Scientist: The site on this bacterial thioredoxin includes an arginine on a strand, beside a helical patch. I have an antibody Fv against it, with each chain numbered sequentially.

Target: MHNVKNKAIILTNENFNHRVLENVLPVMVLFSASWSGSSDIMTPIIEQLALEFSSKLAFAKIDADKYGEISVKLGIDSVPTLLFFKNGRVVDRLTGVISKGKLGEKLKSLLEH

Starting Fv: VH: EVQLQQSGAELVRPGALVKLSCKASGFSIDLPQFHWVKQRPEQGLELIGWIHTDFGWTIYDPKFQDKASITADTSSNTAYLQLSSLTSEDTAVYYCARGGAGGMYYWGQGTTLTVSS VL: DIKMTQSPSSMSASLGESVTITCKASRDIDDALSWYQQKPWKSPKTLIYYADNLEDGVPSRFSGSGSGQDYSLTISSLESDDTATYYCLQRYKFPATFGSGTKLELK

Computed backbone of the complex, before any changes:
Amino acid sequence: MHNVKNKAIILTNENFNHRVLENVLPVMVLFSASWSGSSDIMTPIIEQLALEFSSKLAFAKIDADKYGEISVKLGIDSVPTLLFFKNGRVVDRLTGVISKGKLGEKLKSLLEH
Amino acid sequence: EVQLQQSGAELVRPGALVKLSCKASGFSIDLPQFHWVKQRPEQGLELIGWIHTDFGWTIYDPKFQDKASITADTSSNTAYLQLSSLTSEDTAVYYCARGGAGGMYYWGQGTTLTVSS
Amino acid sequence: DIKMTQSPSSMSASLGESVTITCKASRDIDDALSWYQQKPWKSPKTLIYYADNLEDGVPSRFSGSGSGQDYSLTISSLESDDTATYYCLQRYKFPATFGSGTKLELK
Repeated sequence: MHNVKNKAIILTNENFNHRVLENVLPVMVLFSASWSGSSDIMTPIIEQLALEFSSKLAFAKIDADKYGEISVKLGIDSVPTLLFFKNGRVVDRLTGVISKGKLGEKLKSLLEH
Repeated sequence: EVQLQQSGAELVRPGALVKLSCKASGFSIDLPQFHWVKQRPEQGLELIGWIHTDFGWTIYDPKFQDKASITADTSSNTAYLQLSSLTSEDTAVYYCARGGAGGMYYWGQGTTLTVSS
Repeated sequence: DIKMTQSPSSMSASLGESVTITCKASRDIDDALSWYQQKPWKSPKTLIYYADNLEDGVPSRFSGSGSGQDYSLTISSLESDDTATYYCLQRYKFPATFGSGTKLELK
């Protein structure tokens, strides 16, 4: 899968399956909303990490309110929430803002397993 | 190795309901999706839909949405396809396939359904 | 719905030849395309996923290529075991749709 550098994939209900559930790379998905300042903080962090982890991880973002059906199916009840997908399954979940450093270490650990 | 064992051939009357099964066994990468594919005689393949077993999340091709119901029993590693209001158009071989990242990897042997008056 | 135009619908070729089967999508499908082989009275078998990734256990004479709307399956050095019908599938957008198939026969 070829992704544009420095940008998270923008998810919709149409591309969620092939970009996330069927992606051959692990995928980190940021659930955000336009009304959430704390979810806005996470966007530049994941874009910086996308540069650092290019070709090893895919990075994606979805509006949790606009795509509420997906949010409900995946158990998203607050934003920001990060879901980590590997081989089509959620392997980790983080709620709230997390520093770039801590998130980077989490991603390295995900790649090792 | 992963094996997908499908239920046996069915001969049913129009208007009936049938439930086909697909049991996965063997060593596998944990692949969360079961897919169902229809193939009528001398026709190509049609994807009916799939289920993501973690949350029971189902996705259907709209033309099958009123015909098919896909379920799974994770304790037995089995997926089901229920077809209702059967007509001659439902006569086909039905395949299950299991996949996840990268799509469908493992295919069952197929179940022949014949709808005959 | 995304239409997959697969060509040719059938072909004959000799042992050892190279053949190419194409699928054209009605829109960009972002490499979300797979290739399947189906022999008579058998279930389909996955050959290629995400346009150019070879499934484990599939001979390397099979290869996939393409991007955007245009995708190809190439079978180099044909063997008798390659007699089959080949299908592409887009999974970019549901409903996921198969091409109409290409029946390959050896001379």

How does the Fv sit?

Colleague: Heavy-chain Asp30 and Asp54 pair with that arginine, target Arg89, while heavy-chain Phe55 and Trp57 cover target Phe16, Ile70, Lys73 and Leu74. The light chain forms salt bridges with target Glu14, Arg19 and Glu22. All these structures and outcomes come from a prediction model, not measurement, and real binding may differ.

Scientist: Take heavy-chain G56D + light-chain F94T, where neither original residue has a steady target contact. What is the binding consequence?

Colleague: Enhanced binding is predicted, making this the baseline. Asp56 grazes target Lys73, Thr94 grazes target Glu14, and heavy-chain Asp54 now packs against Arg89. An acid near lysine is plausibly favorable, but either mutation could be responsible.

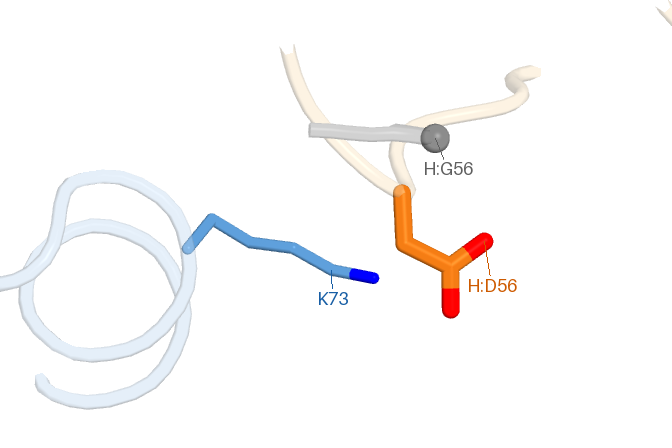
Heavy-chain G56D near target Lys73, with the old side chain gray, the new one orange and target residues blue. Throughout, dashed lines are the polar contacts of just the one model drawn; the text goes by what most predictions agree on, which may be fewer bonds.

Scientist: Next is heavy-chain I29V+Q33K with light-chain Y92E. Ile29 has no steady contact, Gln33 hydrogen-bonds to target Asn17, and Tyr92 brushes target Glu14, Asn15 and His18. Gain or loss?

Colleague: A predicted gain, and all three mutations join the baseline. Val29 rests on target Asn87. Lys33 keeps the Asn17 bond, lies against target Leu21 and pairs with Glu22, while Glu92 pairs with Arg19. Light-chain Arg91 also engages His18. The added charge pairs probably help, though their shares cannot be separated.

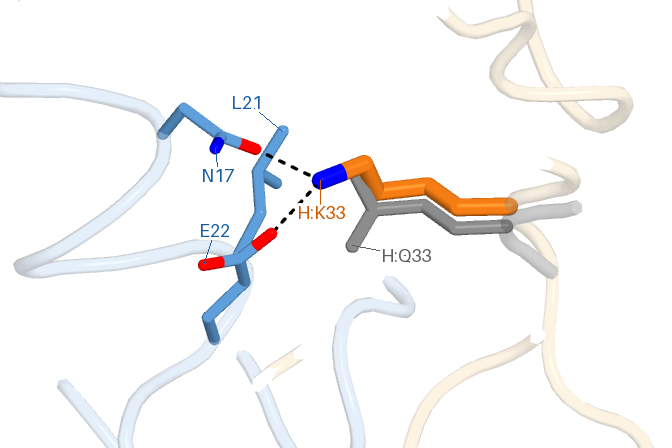
Heavy-chain Q33K with target Asn17, Leu21 and Glu22.

Scientist: In this baseline, light-chain Thr94 hydrogen-bonds to the backbone of target Glu14. Would you expect T94Y to help engagement?

Colleague: No, it should hinder engagement, so Thr94 stays. Tyrosine only skims Glu14, and light-chain Arg91 loses its hold on target His18. The ring may be too bulky for a close backbone approach.

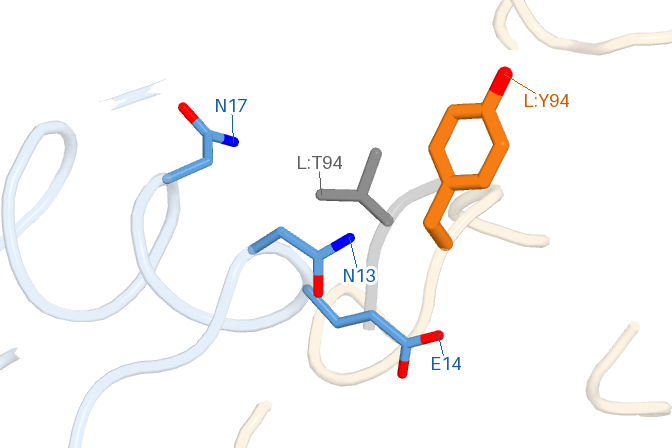
Light-chain T94Y with target Asn13, Glu14 and Asn17.

Scientist: Consider heavy-chain H35Y+H52T. His35 hydrogen-bonds to target Glu22, and His52 lies against target Leu21 while bonding to the Gly88 backbone. How would you classify the effect on affinity?

Colleague: Strongly detrimental in the prediction, so the baseline stands. Tyr35 still bonds to Glu22, but Thr52 loses the Gly88 bond, and both it and heavy-chain Lys33 give up packing on Leu21. Threonine may be too short, although the larger tyrosine could also disturb its neighbors.

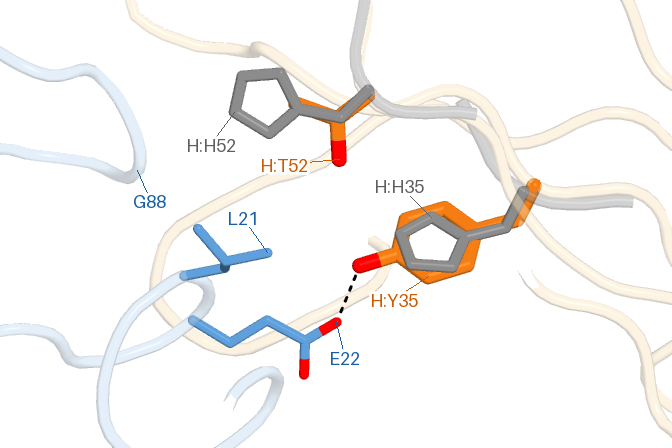
Heavy-chain H52T+H35Y with target Leu21, Glu22 and Gly88.

Scientist: Light-chain Asp30 holds target Arg19 through a salt bridge and a backbone hydrogen bond. What does D30L do to binding?

Colleague: Predicted binding is essentially unaltered, and Asp30 is retained. Leucine keeps the backbone bond without the salt bridge. That charge seems dispensable, perhaps because light-chain Glu92 also pairs with Arg19.

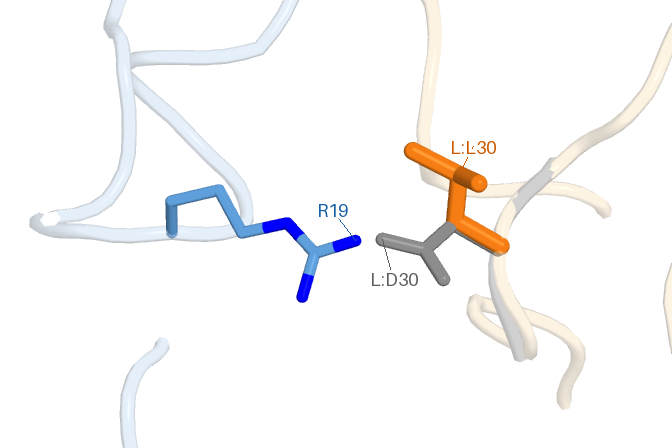
Light-chain D30L beside target Arg19.

Scientist: Is heavy-chain W50F + light-chain T94S a gain or a loss? Trp50 covers target Asn17 and Leu21, and Thr94 bonds to the Glu14 backbone.

Colleague: Seemingly a loss in the model, so neither is adopted. Phe50 reaches Asn17 but not Leu21, and Ser94 touches Glu14 without the hydrogen bonds. The smaller ring may leave a gap, or threonine's methyl group may be needed to position the loop.

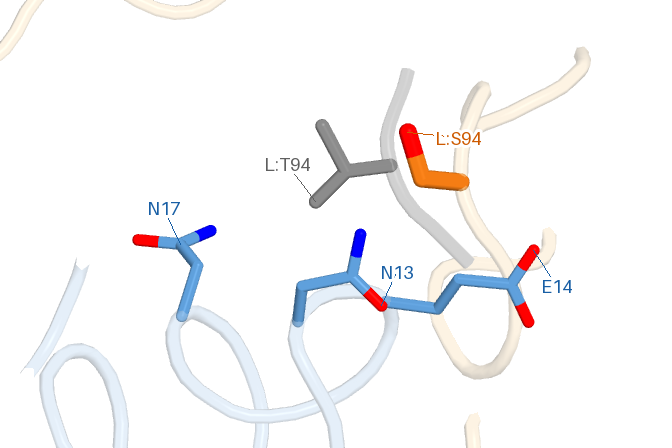
Light-chain T94S with target Asn13, Glu14 and Asn17.

Scientist: Heavy-chain Asp30 pairs with target Arg89, and heavy-chain Asp56 just reaches target Lys73. Would you expect D30F+D56Q to help?

Colleague: No, it should hinder engagement severely, and both aspartates stay. Phe30 makes only glancing contact with Arg89, and Gln56 remains at the edge of Lys73. Removing two acids near basic residues may be costly, or the phenyl ring may fit badly.

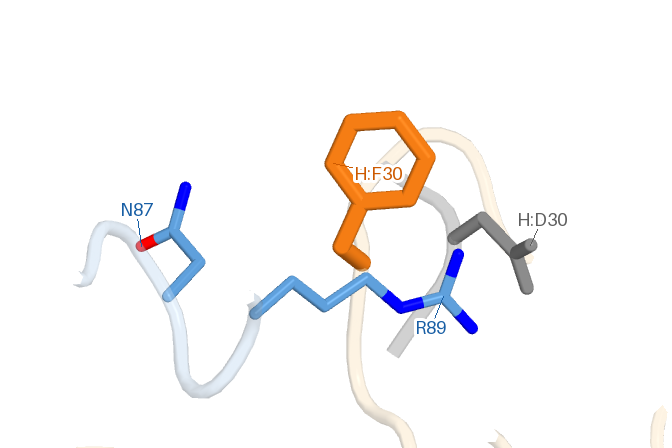
Heavy-chain D30F with target Asn87 and Arg89.

Scientist: Light-chain Tyr50 leans on target His2 and His18. Is Y50S enhancing, neutral or detrimental?

Colleague: Enhancing, by prediction, and Ser50 enters the baseline. Serine makes no steady target contact, so the contacts don't explain the gain. Possibly the ring crowds this edge.

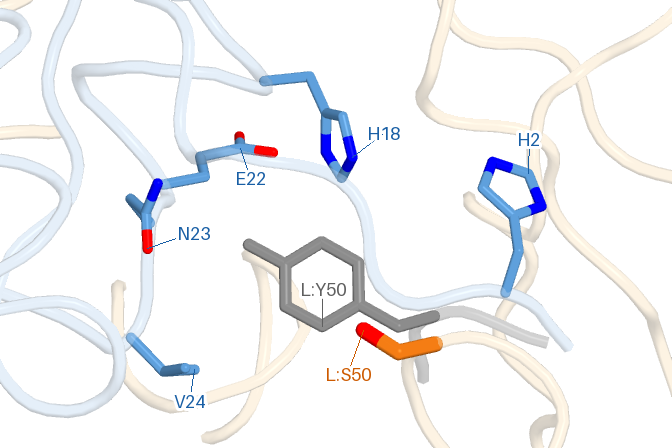
Light-chain Y50S with target His2, His18, Glu22, Asn23 and Val24.

Scientist: Now heavy-chain H52Q+D54V with light-chain Y49I. His52 contacts target Leu21 and Gly88, Asp54 pairs with Arg89, and Tyr49 brushes target Val24. What follows for binding?

Colleague: Greatly reduced binding is predicted, leaving the baseline unchanged. The model cannot place this Fv reliably, so new contacts are unknown. Altering two neighboring anchors together is a plausible cause.

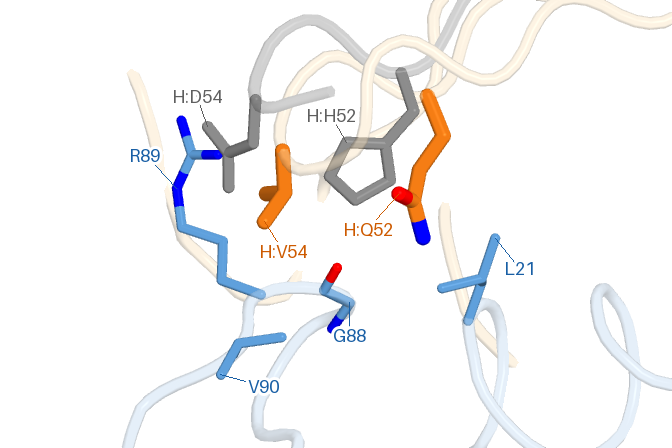
Heavy-chain H52Q+D54V laid onto the earlier design's pose, with target Leu21, Gly88, Arg89 and Val90.

Scientist: Heavy-chain Ala101 grazes target Val24, and light-chain Ala32 sits against target His18. Is A101P+A32G a gain or a loss?

Colleague: A computed gain, and it becomes the baseline. Pro101 has no steady contact and Gly32 hardly meets His18. However, heavy-chain Asp54 gains packing on Arg89, and light-chain Asp30 a backbone bond to Arg19. The benefit may be indirect, with proline stiffening its loop or glycine making room.

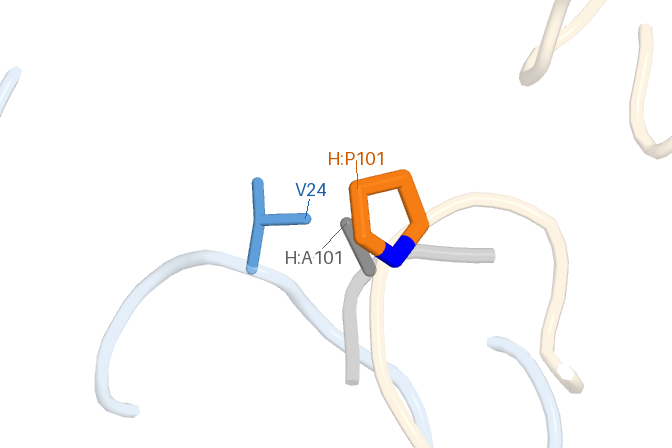
Heavy-chain A101P near target Val24.

Scientist: Would you expect heavy-chain P32N+G103F with light-chain E92I to help? Pro32 rests on target Gly88 and Arg89, Gly103 skims Glu22, and Glu92 bonds to His18 and pairs with Arg19.

Colleague: No, it should hinder engagement greatly, and the baseline holds. No trustworthy binding geometry emerges. Losing proline's shape, adding bulk near Glu22 and removing an acid beside Arg19 could each contribute.

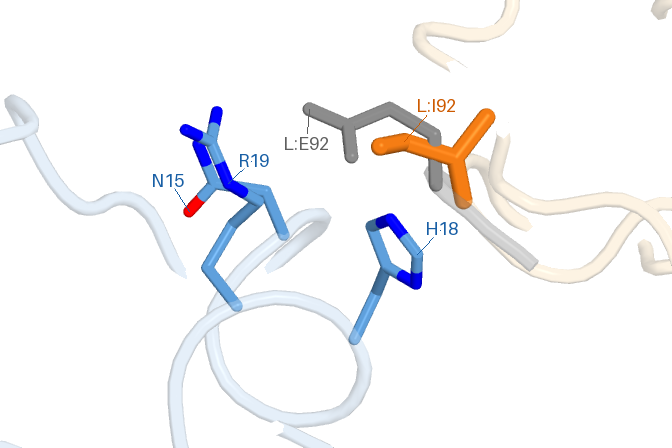
Light-chain E92I with target Asn15, His18 and Arg19.

Scientist: How would you classify heavy-chain P32L + light-chain R27K? Pro32 has those same contacts, and Arg27 pairs with target Glu14.

Colleague: Detrimental to predicted affinity, so it is set aside. Leu32 still covers Gly88 and Arg89, but heavy-chain Val29, Asp30 and Asp54 each lose a contact with target Asn87 or Arg89. Lys27 no longer holds Glu14. Proline may organize its loop, and arginine's longer reach may matter too.

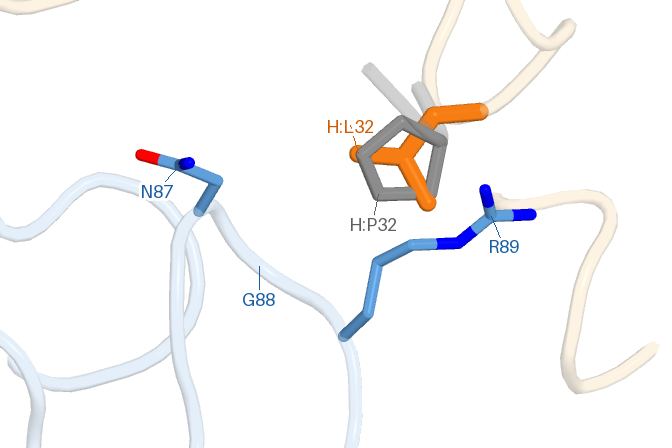
Heavy-chain P32L with target Asn87, Gly88 and Arg89.

Scientist: Take heavy-chain L31R+D54K+G103K. Leu31 lightly touches target Asn87 and Arg89, Asp54 packs and pairs with Arg89, and Gly103 skims Glu22. What is the binding consequence?

Colleague: Sharply reduced binding is expected, with no dependable modelled arrangement, so the baseline remains. Two of the added positive charges would lie near Arg89, which suggests repulsion.

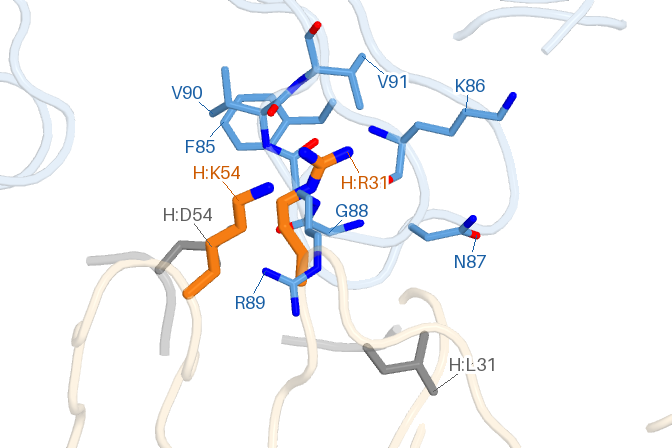
Heavy-chain L31R+D54K laid onto the earlier design's pose, with target Phe85 through Val91.

Scientist: What about heavy-chain L31W+D54Y with light-chain R91H? Leu31 and Asp54 sit as before, while Arg91 lies against target His18 and pairs with Glu22. Gain or loss?

Colleague: A large predicted loss, and nothing carries forward. Trp31 spreads over target Glu22, Asn23 and Asn87. Tyr54 covers Arg89 and Val90, bonding to the latter's backbone, and His91 keeps His18 and hydrogen-bonds to Glu22. Yet the salt bridges at 54 and 91 disappear, and heavy-chain Lys33 slips off Leu21. The added aromatic contact apparently cannot compensate.

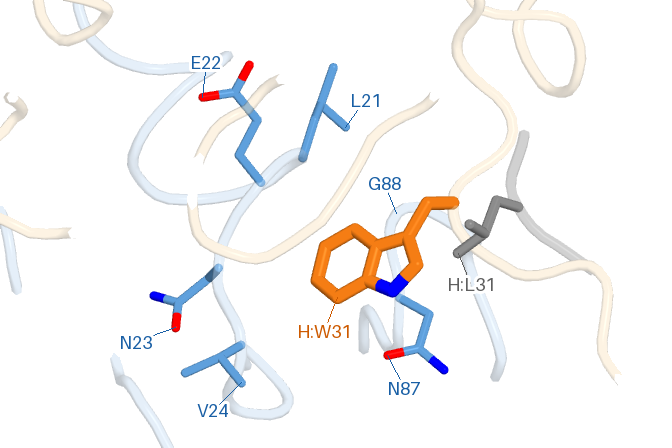
Heavy-chain L31W with target Leu21 through Val24, Asn87 and Gly88.

Scientist: Would heavy-chain L31D+K33Q help? Leu31 borders target Asn87 and Arg89, and Lys33 contacts Asn17, Leu21 and Glu22.

Colleague: No, it should hinder engagement badly, so both originals stay. The Fv's placement becomes uncertain. Glutamine cannot form lysine's salt bridge, but the starting Fv does dock with Gln33, so Asp31 may share the blame.

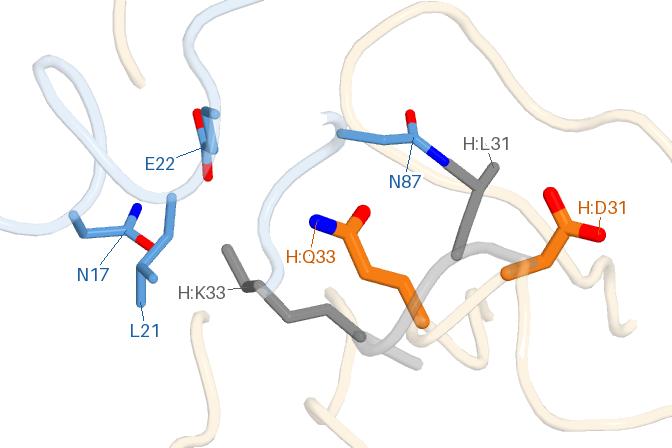
Heavy-chain K33Q+L31D with target Asn17, Leu21, Glu22 and Asn87.

Scientist: Classify light-chain D30Y+R91G. Asp30 holds target Arg19, while Arg91 contacts His18 and pairs with Glu22.

Colleague: Detrimental in the model, and the baseline is kept. Tyr30 only brushes His18 and Arg19, Gly91 scarcely reaches His18, and light-chain Arg27 loses Glu14. Since leucine is tolerated at 30, losing Arg91 is a likely cause, though tyrosine's bulk may contribute.

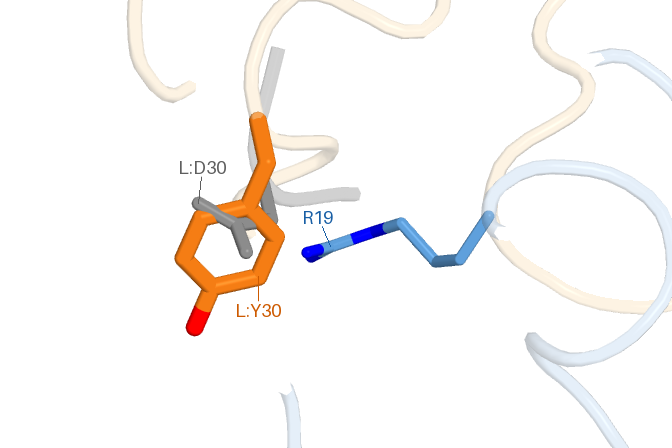
Light-chain D30Y beside target Arg19.

Scientist: Heavy-chain Asp30 meets target Arg89 through packing, a salt bridge and a backbone hydrogen bond. What does D30S do to binding?

Colleague: Predicted binding is about the same, and Asp30 stays. Serine keeps only the backbone bond, while small contacts shift elsewhere, including heavy-chain Pro101 meeting target Asn87. Heavy-chain Asp54 may supply enough negative charge. That suggests the D30F+D56Q loss involves more than removing this salt bridge.

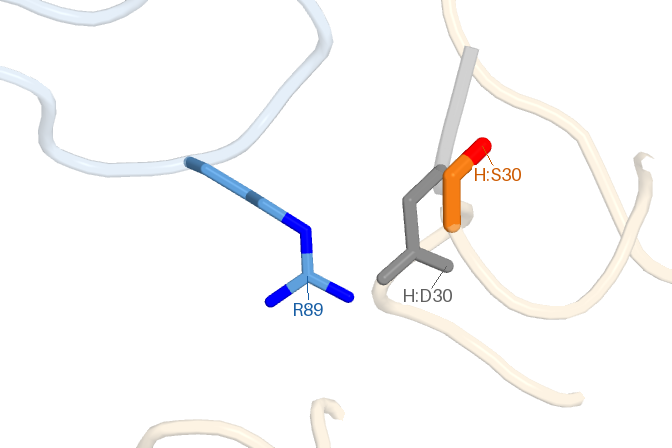
Heavy-chain D30S beside target Arg89.

Scientist: Which design is best overall?

Colleague: The baseline carrying heavy-chain I29V+Q33K+G56D+A101P and light-chain A32G+Y50S+Y92E+F94T. Its predicted binding is far better than the start's, with a confidently modelled interface.

Its sequence is: VH: EVQLQQSGAELVRPGALVKLSCKASGFSVDLPKFHWVKQRPEQGLELIGWIHTDFDWTIYDPKFQDKASITADTSSNTAYLQLSSLTSEDTAVYYCARGGPGGMYYWGQGTTLTVSS VL: DIKMTQSPSSMSASLGESVTITCKASRDIDDGLSWYQQKPWKSPKTLIYSADNLEDGVPSRFSGSGSGQDYSLTISSLESDDTATYYCLQREKTPATFGSGTKLELK

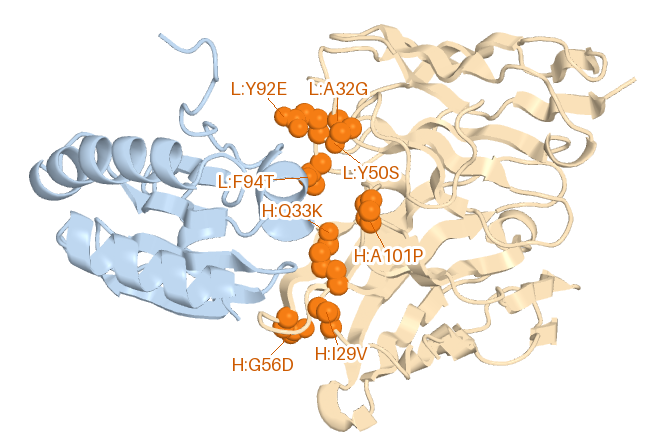
The final complex, with the target pale blue, the binder pale orange and side chains differing from the start as orange spheres.

Scientist: What does this target want from a binder?

Colleague: The predictions favor matched charges around an aromatic patch. Target Glu22 takes heavy-chain Lys33 and light-chain Arg91, Arg19 takes light-chain Glu92, Glu14 takes light-chain Arg27 and Lys93, and Arg89 takes heavy-chain Asp54. The aspartate at position 30 of either chain looks individually negotiable.

Heavy-chain Trp50, Phe55 and Trp57 cover target Asn17 and the surface around Phe16, Ile70 and Leu74. Heavy-chain His52 spans Leu21 and Gly88, with Pro32 fitting against Gly88 and Arg89. The light chain does best with threonine at 94, against the Glu14 backbone, and a small residue at 50.

The predictions disfavor a ring at light-chain 94 and, from combined mutations only, extra positive charge near Arg89, bulk at heavy-chain 103, and trading the central salt bridges for more aromatic contact.